Designing a minibinder for a YecA family protein

The target is a YecA family protein from Thiohalomonas denitrificans.

Target sequence: MSDNHQAIEQLTHALEMVNRETGAVECHGLLTGLLCARPELSGQEWVEFVAAGENPEQGAAIFKALYSETVRQLENSVLDFHPLLPDEDEALEERVAALAEWVQGFLLGLAEEGMADPDRLPEDSAEIVRDFADIAAAESYEFGEGEEDESAYTELLEYVRTGVLLVNEEVNPTKAPPLGDVTLH

Starting binder: MSKNLKALFELSKKRNYYVIKIFLARVRRRIPAAENKEENEEEIEELEELEEELEEELEEVEEEMQ

Folding the sequences together gives this model.
């Protein structure tokens, strides 16, 4: 049992307690998109948004923990942001489907603040959002079990990670950047 | 391999470009912040040198992507 498995189970339970039909993976994508579009979003505002006014005290600790960790990862100076996804011992088909769900949540979070329209975004972010729309719309792929398909998934995941971080920089350019370990040689 | 998997290989070429863009955006924001806090000239010069190095790397990656 991995740390992601437990985190996904805890978040799923919290979402059920507030009667939200959003899955845990999509929920993390949603939070990430909201934060990219509105970095001043508070943990309390997040709890009230995800609970939609239905007993926000239920699951609040789990929602707040997700918020705090997501903010920490987005601000990390070494690009250490990780979508909450099934770990590598799950079937590739399940991981690909989860990544699509995560990306769908991310786009919905951007859309909540009006930032999912590529025509409103800088050129690179617009391309990323278009690519993310294709990823979110993808149905299950039939992958073999070969190393080539696992490597392709890894490259897609790294594209999503990097794309999220660039969107985070470009959508609200007034953020103070974290520069602690920037080195070039 | 499906159409989407071929697109994945092409997307990996953009990753290095995006990484450079992320760091460049961060450095470009840091320079005015350092000037507003009256940081020493040596720190500001180091940031400007890093910006130039990142711009050179970006040009190289852009040429490779053509």
């Amino acid at each position: 049992m991995s740390d992601n498995h437990q985190a996904i189970e805890q978040l799923t339970h919290a979402l059920e307690m507030v009667n939200r039909e959003t899955g845990a993976v999509e929920c993390h994508g949603l939070l990430t998109g909201l934060l990219c579009a509105r970095p001043e979003l508070s943990g309390q505002e997040w709890v009230e948004f995800v609970a939609a006014g239905e007993n926000p005290e239920q699951g609040a600790a789990i929602f707040k923990a997700l918020y705090s960790e997501t903010v920490r990862q987005l601000e990390n100076s070494v690009l250490d942001f990780h979508p909450l996804l099934p770990d590598e011992d799950e079937a590739l088909e399940e991981r690909v489907a989860a990544l699509a769900e995560w990306v769908q949540g991310f786009l919905l979070g951007l859309a909540e603040e009006g930032m999912a329209d590529p025509d409103r975004l800088p050129e690179d972010s617009a391309e990323i959002v278009r690519d993310f729309a294709d990823i979110a719309a993808a149905e299950s792929y039939e992958f073999g079990e070969g190393e080539e398909d696992e490597s392709a998934y890894t490259e897609l995941l790294e594209y999503v990670r990097t794309g999220v971080l660039l969107v985070n920089e470009e959508v609200n350019p007034t953020k103070a950047p974290p520069l602690g370990d920037v080195t070039l040689h | 391999m499906s159409k989407n998997l071929k697109a994945l290989f092409e997307l990996s070429k953009k990753r290095n470009y995006y990484v450079i863009k992320i760091f460049l955006a961060r450095v470009r924001r840091r320079i005015p912040a350092a000037e507003n806090k009256e940081e020493n000239e040596e720190e500001i010069e180091e940031l400007e040198e890093l910006e130039e190095e990142l711009e050179e790397e970006l040009e190289e990656v852009e040429e490779e992507m053509q």

All structures and effects described here come from computation rather than experiment.

Trial 1. Can the L5F variant out-bind the starting design?

Prediction: No, it ties and is set aside. Leu5, in the binder's first helix, only grazes target Asp149 and Ala152, and phenylalanine finds no stable partner. Binder Asn4 loses its hydrogen bond to target Tyr141 at no evident cost.

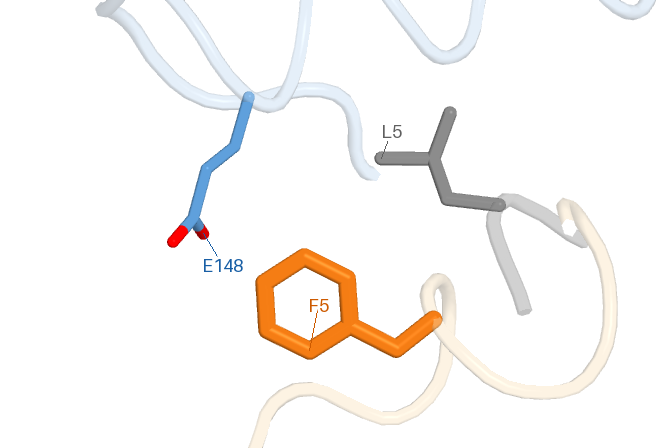
L5F near target Glu148, with the old binder overlaid on the new pose, the old side chain gray, the new one orange and target residues blue. The close-ups each come from a single predicted structure, whose polar contacts are dashed; some don't hold up in repeat predictions, and the text doesn't count them.

Trial 2. In choosing what to keep, should we expect L5Q to bind worse than the starting design?

Prediction: No, it should bind better, and it becomes the current lead. Gln5 merely brushes target Glu148. Binder Asn4 trades its hydrogen bond to target Tyr141 for one to the Glu142 backbone, while binder Arg15 gains a salt bridge with target Glu158 but nears the like-charged Arg161. Any benefit seems indirect.

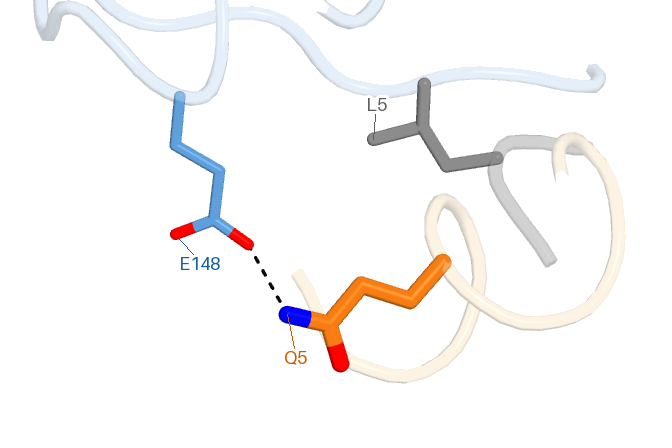
L5Q near target Glu148, with the old binder overlaid on the new pose.

Trial 3. Does R15L bind less well than the current lead?

Prediction: No, about as well, and the lead stands. Leucine keeps Arg15's packing against target Glu158, Tyr159 and Thr162. It gives up the Glu158 salt bridge and Thr162 hydrogen bond, but also removes the positive charge near target Arg161, so these effects may cancel.

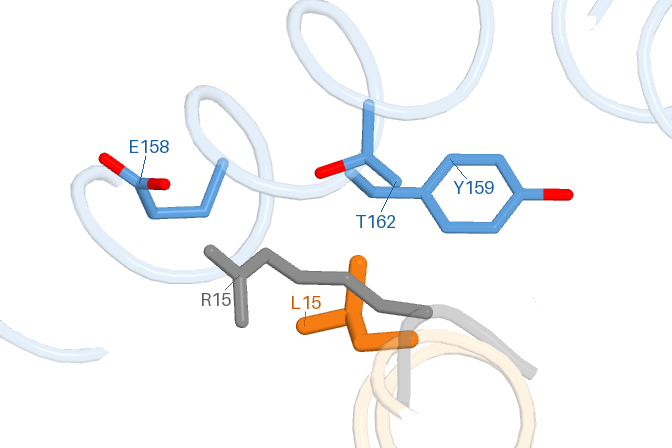
R15L beside target Glu158, Tyr159 and Thr162.

Trial 4. Is M1H/A34L affinity-enhancing, affinity-reducing or affinity-neutral?

Prediction: Affinity-enhancing, and both swaps are kept. At the binder's tip, Met1 packs against target Glu148 and Asp149, whereas His1 makes a backbone hydrogen bond to Asp149. Ala34 skims target Leu179, and Leu34 has no lasting contact. Binder Phe23, Arg26 and Ala33 gain packing on target Leu184, Pro178 and Pro177, respectively. Neither swap can be credited alone.

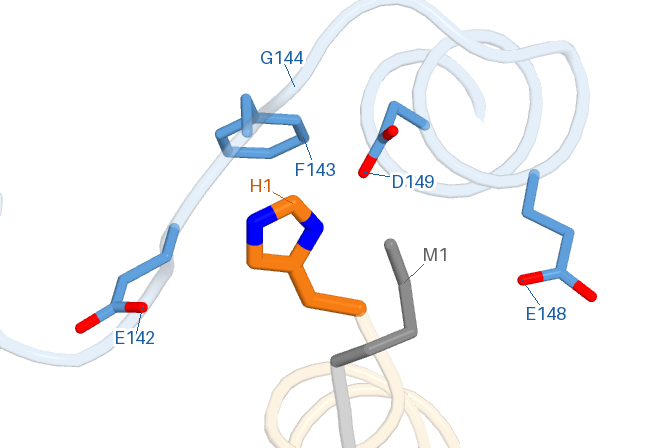
M1H near target Glu142, Phe143, Glu148 and Asp149.

Trial 5. Can A7F/Y17K/I22V out-bind the current lead?

Prediction: Yes, it can, and all three first-helix swaps carry forward. Phe7 extends alanine's contact with target Tyr141 to Asp134 and Ile135. Lys17 replaces tyrosine's packing on target Asp124 with a salt bridge. Val22 keeps isoleucine's contacts with target Leu165 and Leu166 and adds Leu79. Broader packing and charge pairing plausibly both help, though their shares are unknown.

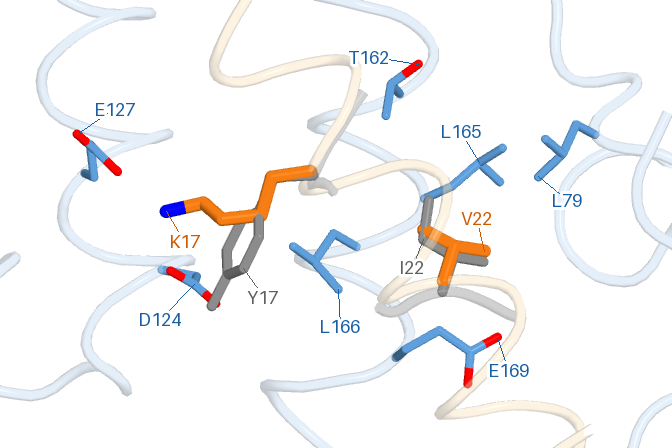
I22V and Y17K with target residues including Leu79, Asp124, Leu165 and Leu166.

Trial 6. Should we expect K6R to bind worse than the current lead?

Prediction: No, about the same, so Lys6 stays. The swap preserves the positive charge, and neither side chain holds a contact with the target.

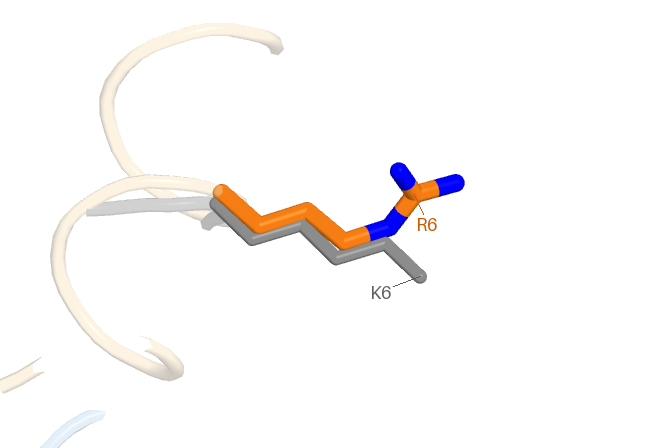
K6R, with no target residue close enough to draw.

Trial 7. Does R15L, made on the current lead, bind less well than that lead?

Prediction: No, just as well again, and Arg15 stays. Leucine loses the salt bridge to target Glu158 and the hydrogen bonds to its backbone and to Thr162, yet still packs on both residues and Tyr159. The repeated tie suggests that packing matters more here than charge.

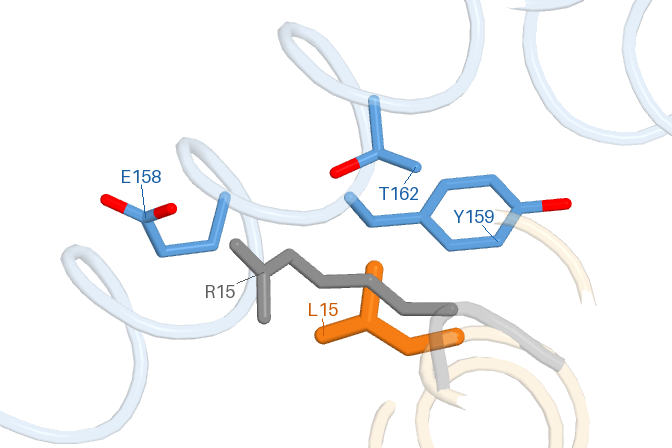
R15L against target Glu158, Tyr159 and Thr162.

Trial 8. Does L11V/K21Y enhance affinity, reduce it or leave it unchanged?

Prediction: It reduces affinity sharply and is dropped. The shorter Val11 keeps leucine's contact with target Tyr159 but loses Asp131. Tyr21 still packs on target Leu166 but exchanges lysine's Asp124 salt bridge for a hydrogen bond to Glu170. Both swaps withdraw from acidic target residues, and either could be responsible.

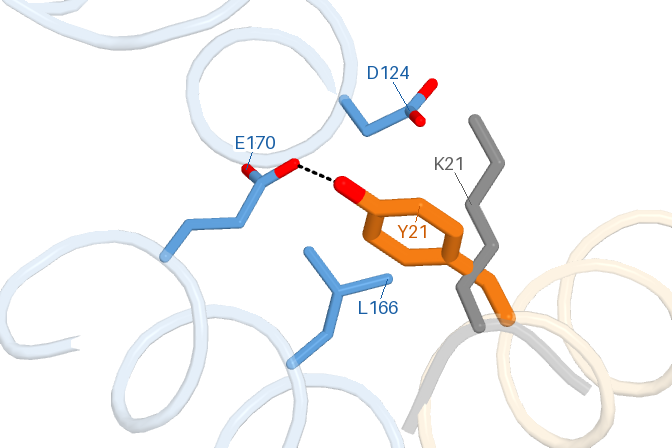
K21Y among target Asp124, Leu166 and Glu170.

Trial 9. Can K3W/L11S/R26F out-bind the current lead?

Prediction: No, it falls far short, and the lead stands. Trp3 leaves lysine's contact with target Ser140 for a largely hydrophobic patch including Ile135, Phe143 and Leu156. Ser11 loses target Asp131. Arg26 forms a salt bridge with target Glu169 and hydrogen-bonds to the backbone of Leu74 and Asn76, whereas Phe26 only rests on Val78. The binder shifts, perhaps because that polar anchor is gone.

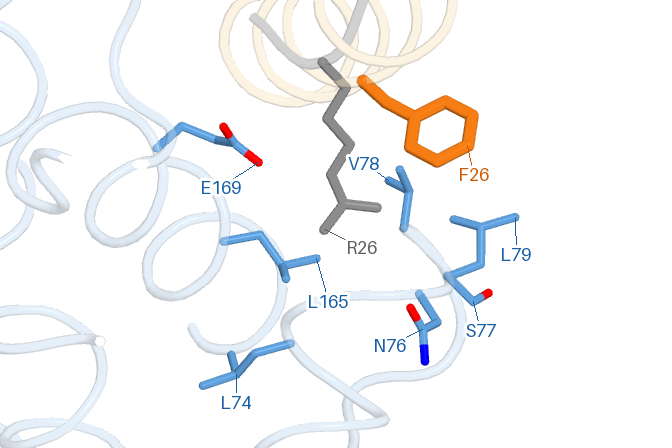
R26F near target Leu74, Asn76, Val78 and Glu169.

Trial 10. Is R26F/L47N/L50Y likely to bind worse than the current lead?

Prediction: Yes, far worse, and it is discarded. No reliable binding arrangement emerges, so new contacts cannot be described. Phenylalanine cannot supply Arg26's polar bonds. In the binder's second helix, Leu50 normally packs on target Val182, while Leu47 has no stable target partner. Replacing them might also disturb the binder's fold.

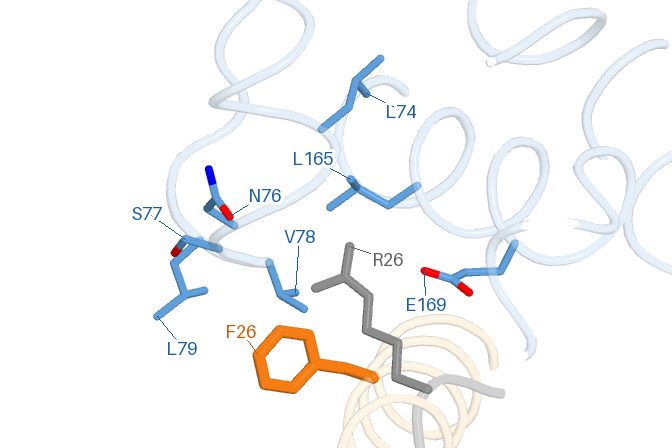
R26F with target residues including Leu74, Asn76 and Glu169.

Trial 11. Does K14Q/R26G bind less well than the current lead?

Prediction: Yes, much less well, so neither swap is kept. Gln14 hydrogen-bonds to target Glu127 but lacks lysine's salt bridges to Glu127 and Asp131. Gly26 loses all of arginine's contacts, and the binder moves. Removing two positive charges that face acidic residues is a likely cause, and glycine may also loosen the helix.

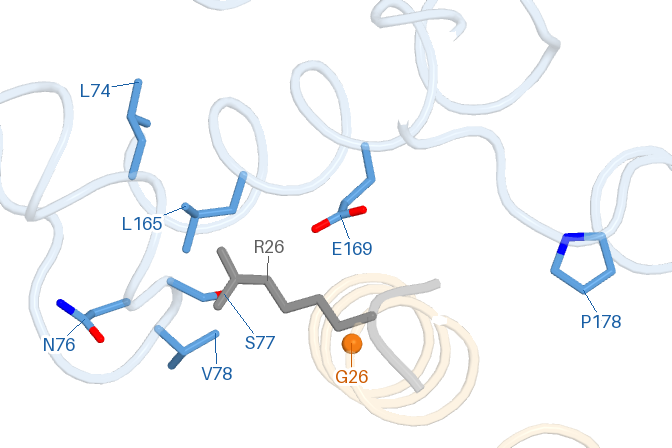
R26G near target Leu74, Asn76 and Glu169.

Trial 12. Is K3W affinity-enhancing, affinity-reducing or affinity-neutral?

Prediction: Affinity-neutral, so Lys3 stays. Tryptophan trades target Ser140 for Tyr141, Phe143, Asp149, Ala152 and Leu156. However, binder Asn4 loses target Tyr141 and binder Phe7 loses target Asp134 and Ile135, which may offset the gain. This tie points to L11S, R26F or the combination as the trouble in trial 9.

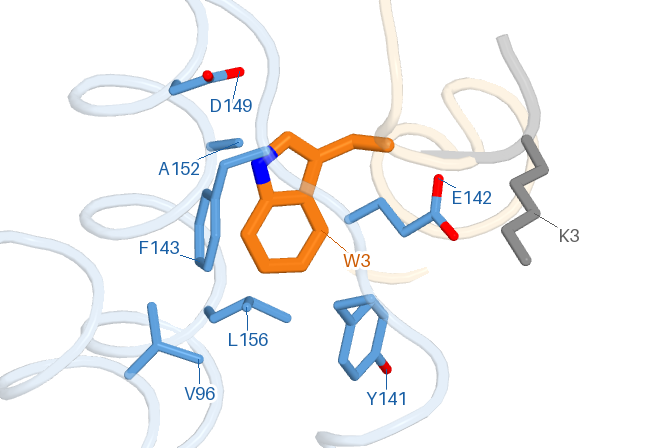
K3W near target Tyr141, Phe143, Ala152 and Leu156, with the old binder overlaid on the new pose.

Trial 13. Can L11K/V19N/R26T out-bind the current lead?

Prediction: No, it falls well behind and is dropped. Lys11 keeps leucine's packing and adds a salt bridge to target Asp131. But Asn19 weakens valine's contact with target Thr162, Thr26 scarcely reaches target Ser77 and Glu169, and the binder shifts. The new charge pair apparently cannot make up for those losses.

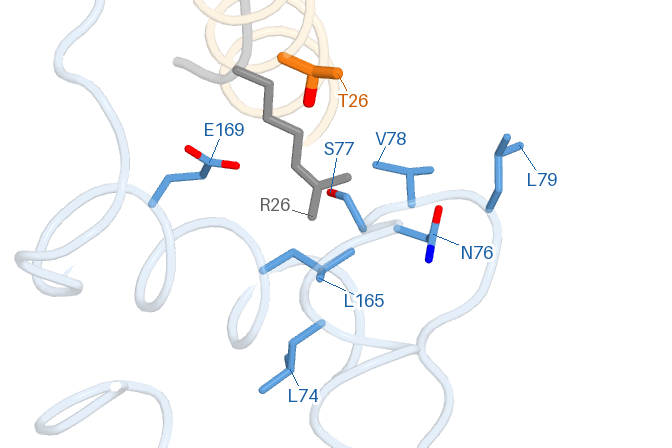
R26T near target Leu74, Asn76, Ser77 and Glu169.

Trial 14. Should we expect F7Q/L11V/K14H to bind worse than the current lead?

Prediction: Yes, far worse, and the lead stands. Gln7 loses phenylalanine's packing on target Asp134, Ile135 and Tyr141, and Val11 loses target Asp131. His14 hydrogen-bonds to target Glu127 in place of lysine's salt bridges. Since Arg26 is retained, this earlier stretch of the binder's helix appears important in its own right.

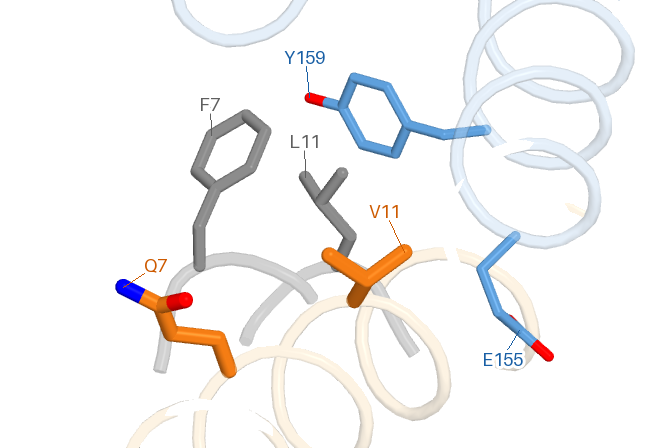
F7Q and L11V near target Glu155 and Tyr159, with the old binder overlaid on the new pose.

Trial 15. Does A25R/R26P/R29S bind less well than the current lead?

Prediction: Yes, far less well, and it is discarded. In the lead, Ala25 packs on target Glu169 and both arginines form salt bridges with it, while Arg29 also engages the target's Lys175 backbone and Pro177. The variant has no dependable placement to inspect. Losing both arginines and putting proline inside a helix are plausible causes.

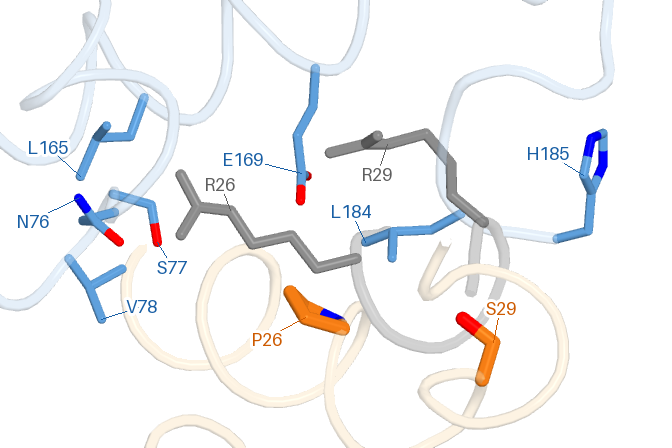
R26P and R29S with target residues including Asn76, Val78 and Glu169.

Trial 16. Does K3Y/F23V/R29F enhance affinity, reduce it or leave it unchanged?

Prediction: It reduces affinity and is not kept. Tyr3 leaves target Ser140, hydrogen-bonds to the Ile135 backbone and packs on Ala138, Phe143 and Leu156. As with Trp3, binder Asn4 and Phe7 lose contacts. Val23 keeps target Leu184 but loses Leu79. Phe29 rests on target Thr174 and Ala176, without arginine's Glu169 salt bridge. The losses seem to outweigh the new packing.

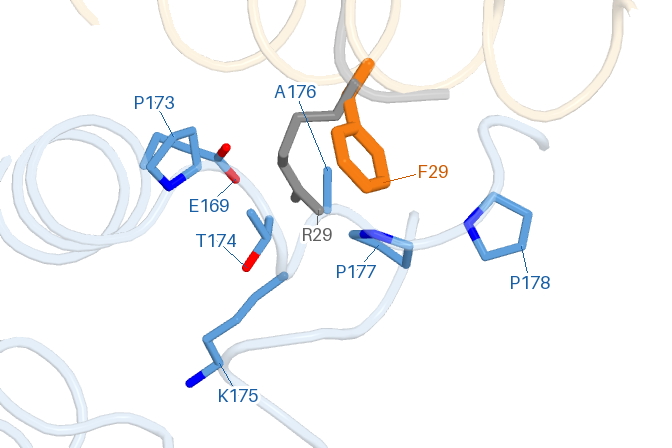
R29F near target Glu169, Thr174, Lys175, Ala176 and Pro177.

Trial 17. Can E49A out-bind the current lead?

Prediction: No, it ties, and Glu49 stays. This second-helix position has no steady target partner with either side chain. Binder Lys3 loses its contact with target Ser140, apparently harmlessly.

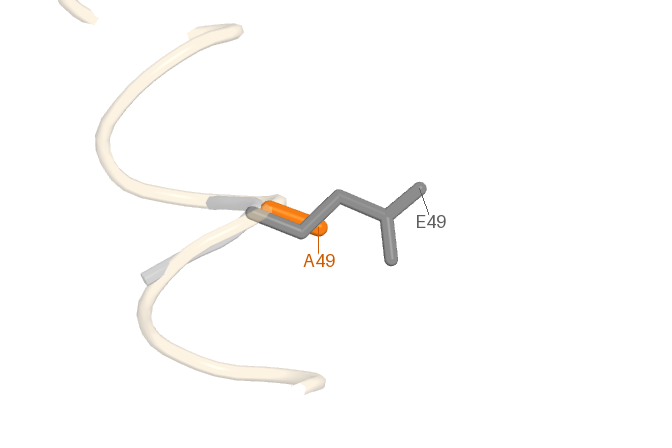
E49A, with no target residue close enough to draw.

The best design overall is the lead from trial 5, carrying M1H/L5Q/A7F/Y17K/I22V/A34L. It has a confidently modelled interface and is predicted to bind far better than the starting design.

Final binder: HSKNQKFLFELSKKRNKYVIKVFLARVRRRIPALENKEENEEEIEELEELEEELEEELEEVEEEMQ

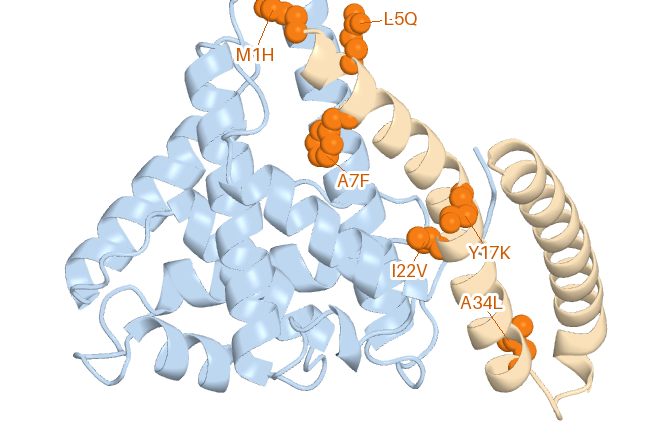
The final complex, with the target pale blue, the binder pale orange and side chains that differ from the start as orange spheres.

The predictions favor a long first helix that lines up positive side chains with the target's acidic residues. Binder Lys14 pairs with target Glu127 and Asp131, binder Lys17 and Lys21 with target Asp124, and binder Arg26 and Arg29 with target Glu169. Every variant lacking Arg26 is predicted to be far worse, although each also carries other swaps.

Between these charges, the predictions favor hydrophobic packing: an aromatic ring at binder position 7 against target Ile135 and Tyr141, leucine at 11 against Asp131 and Tyr159, and Val22 and Phe23 around target Leu79. Binder Tyr18, never swapped, also lies against target Ile128, Tyr159 and Leu166. Position 15 accepts arginine or leucine, positions 6 and 49 tolerate the swaps tried, and glutamine is preferred to leucine or phenylalanine at 5.

The predictions disfavor combinations that remove the paired positive charges or shrink the side chains at 7, 11 or 23. A large aromatic at position 3 shows no predicted gain, apparently because its new contacts come at its neighbors' expense.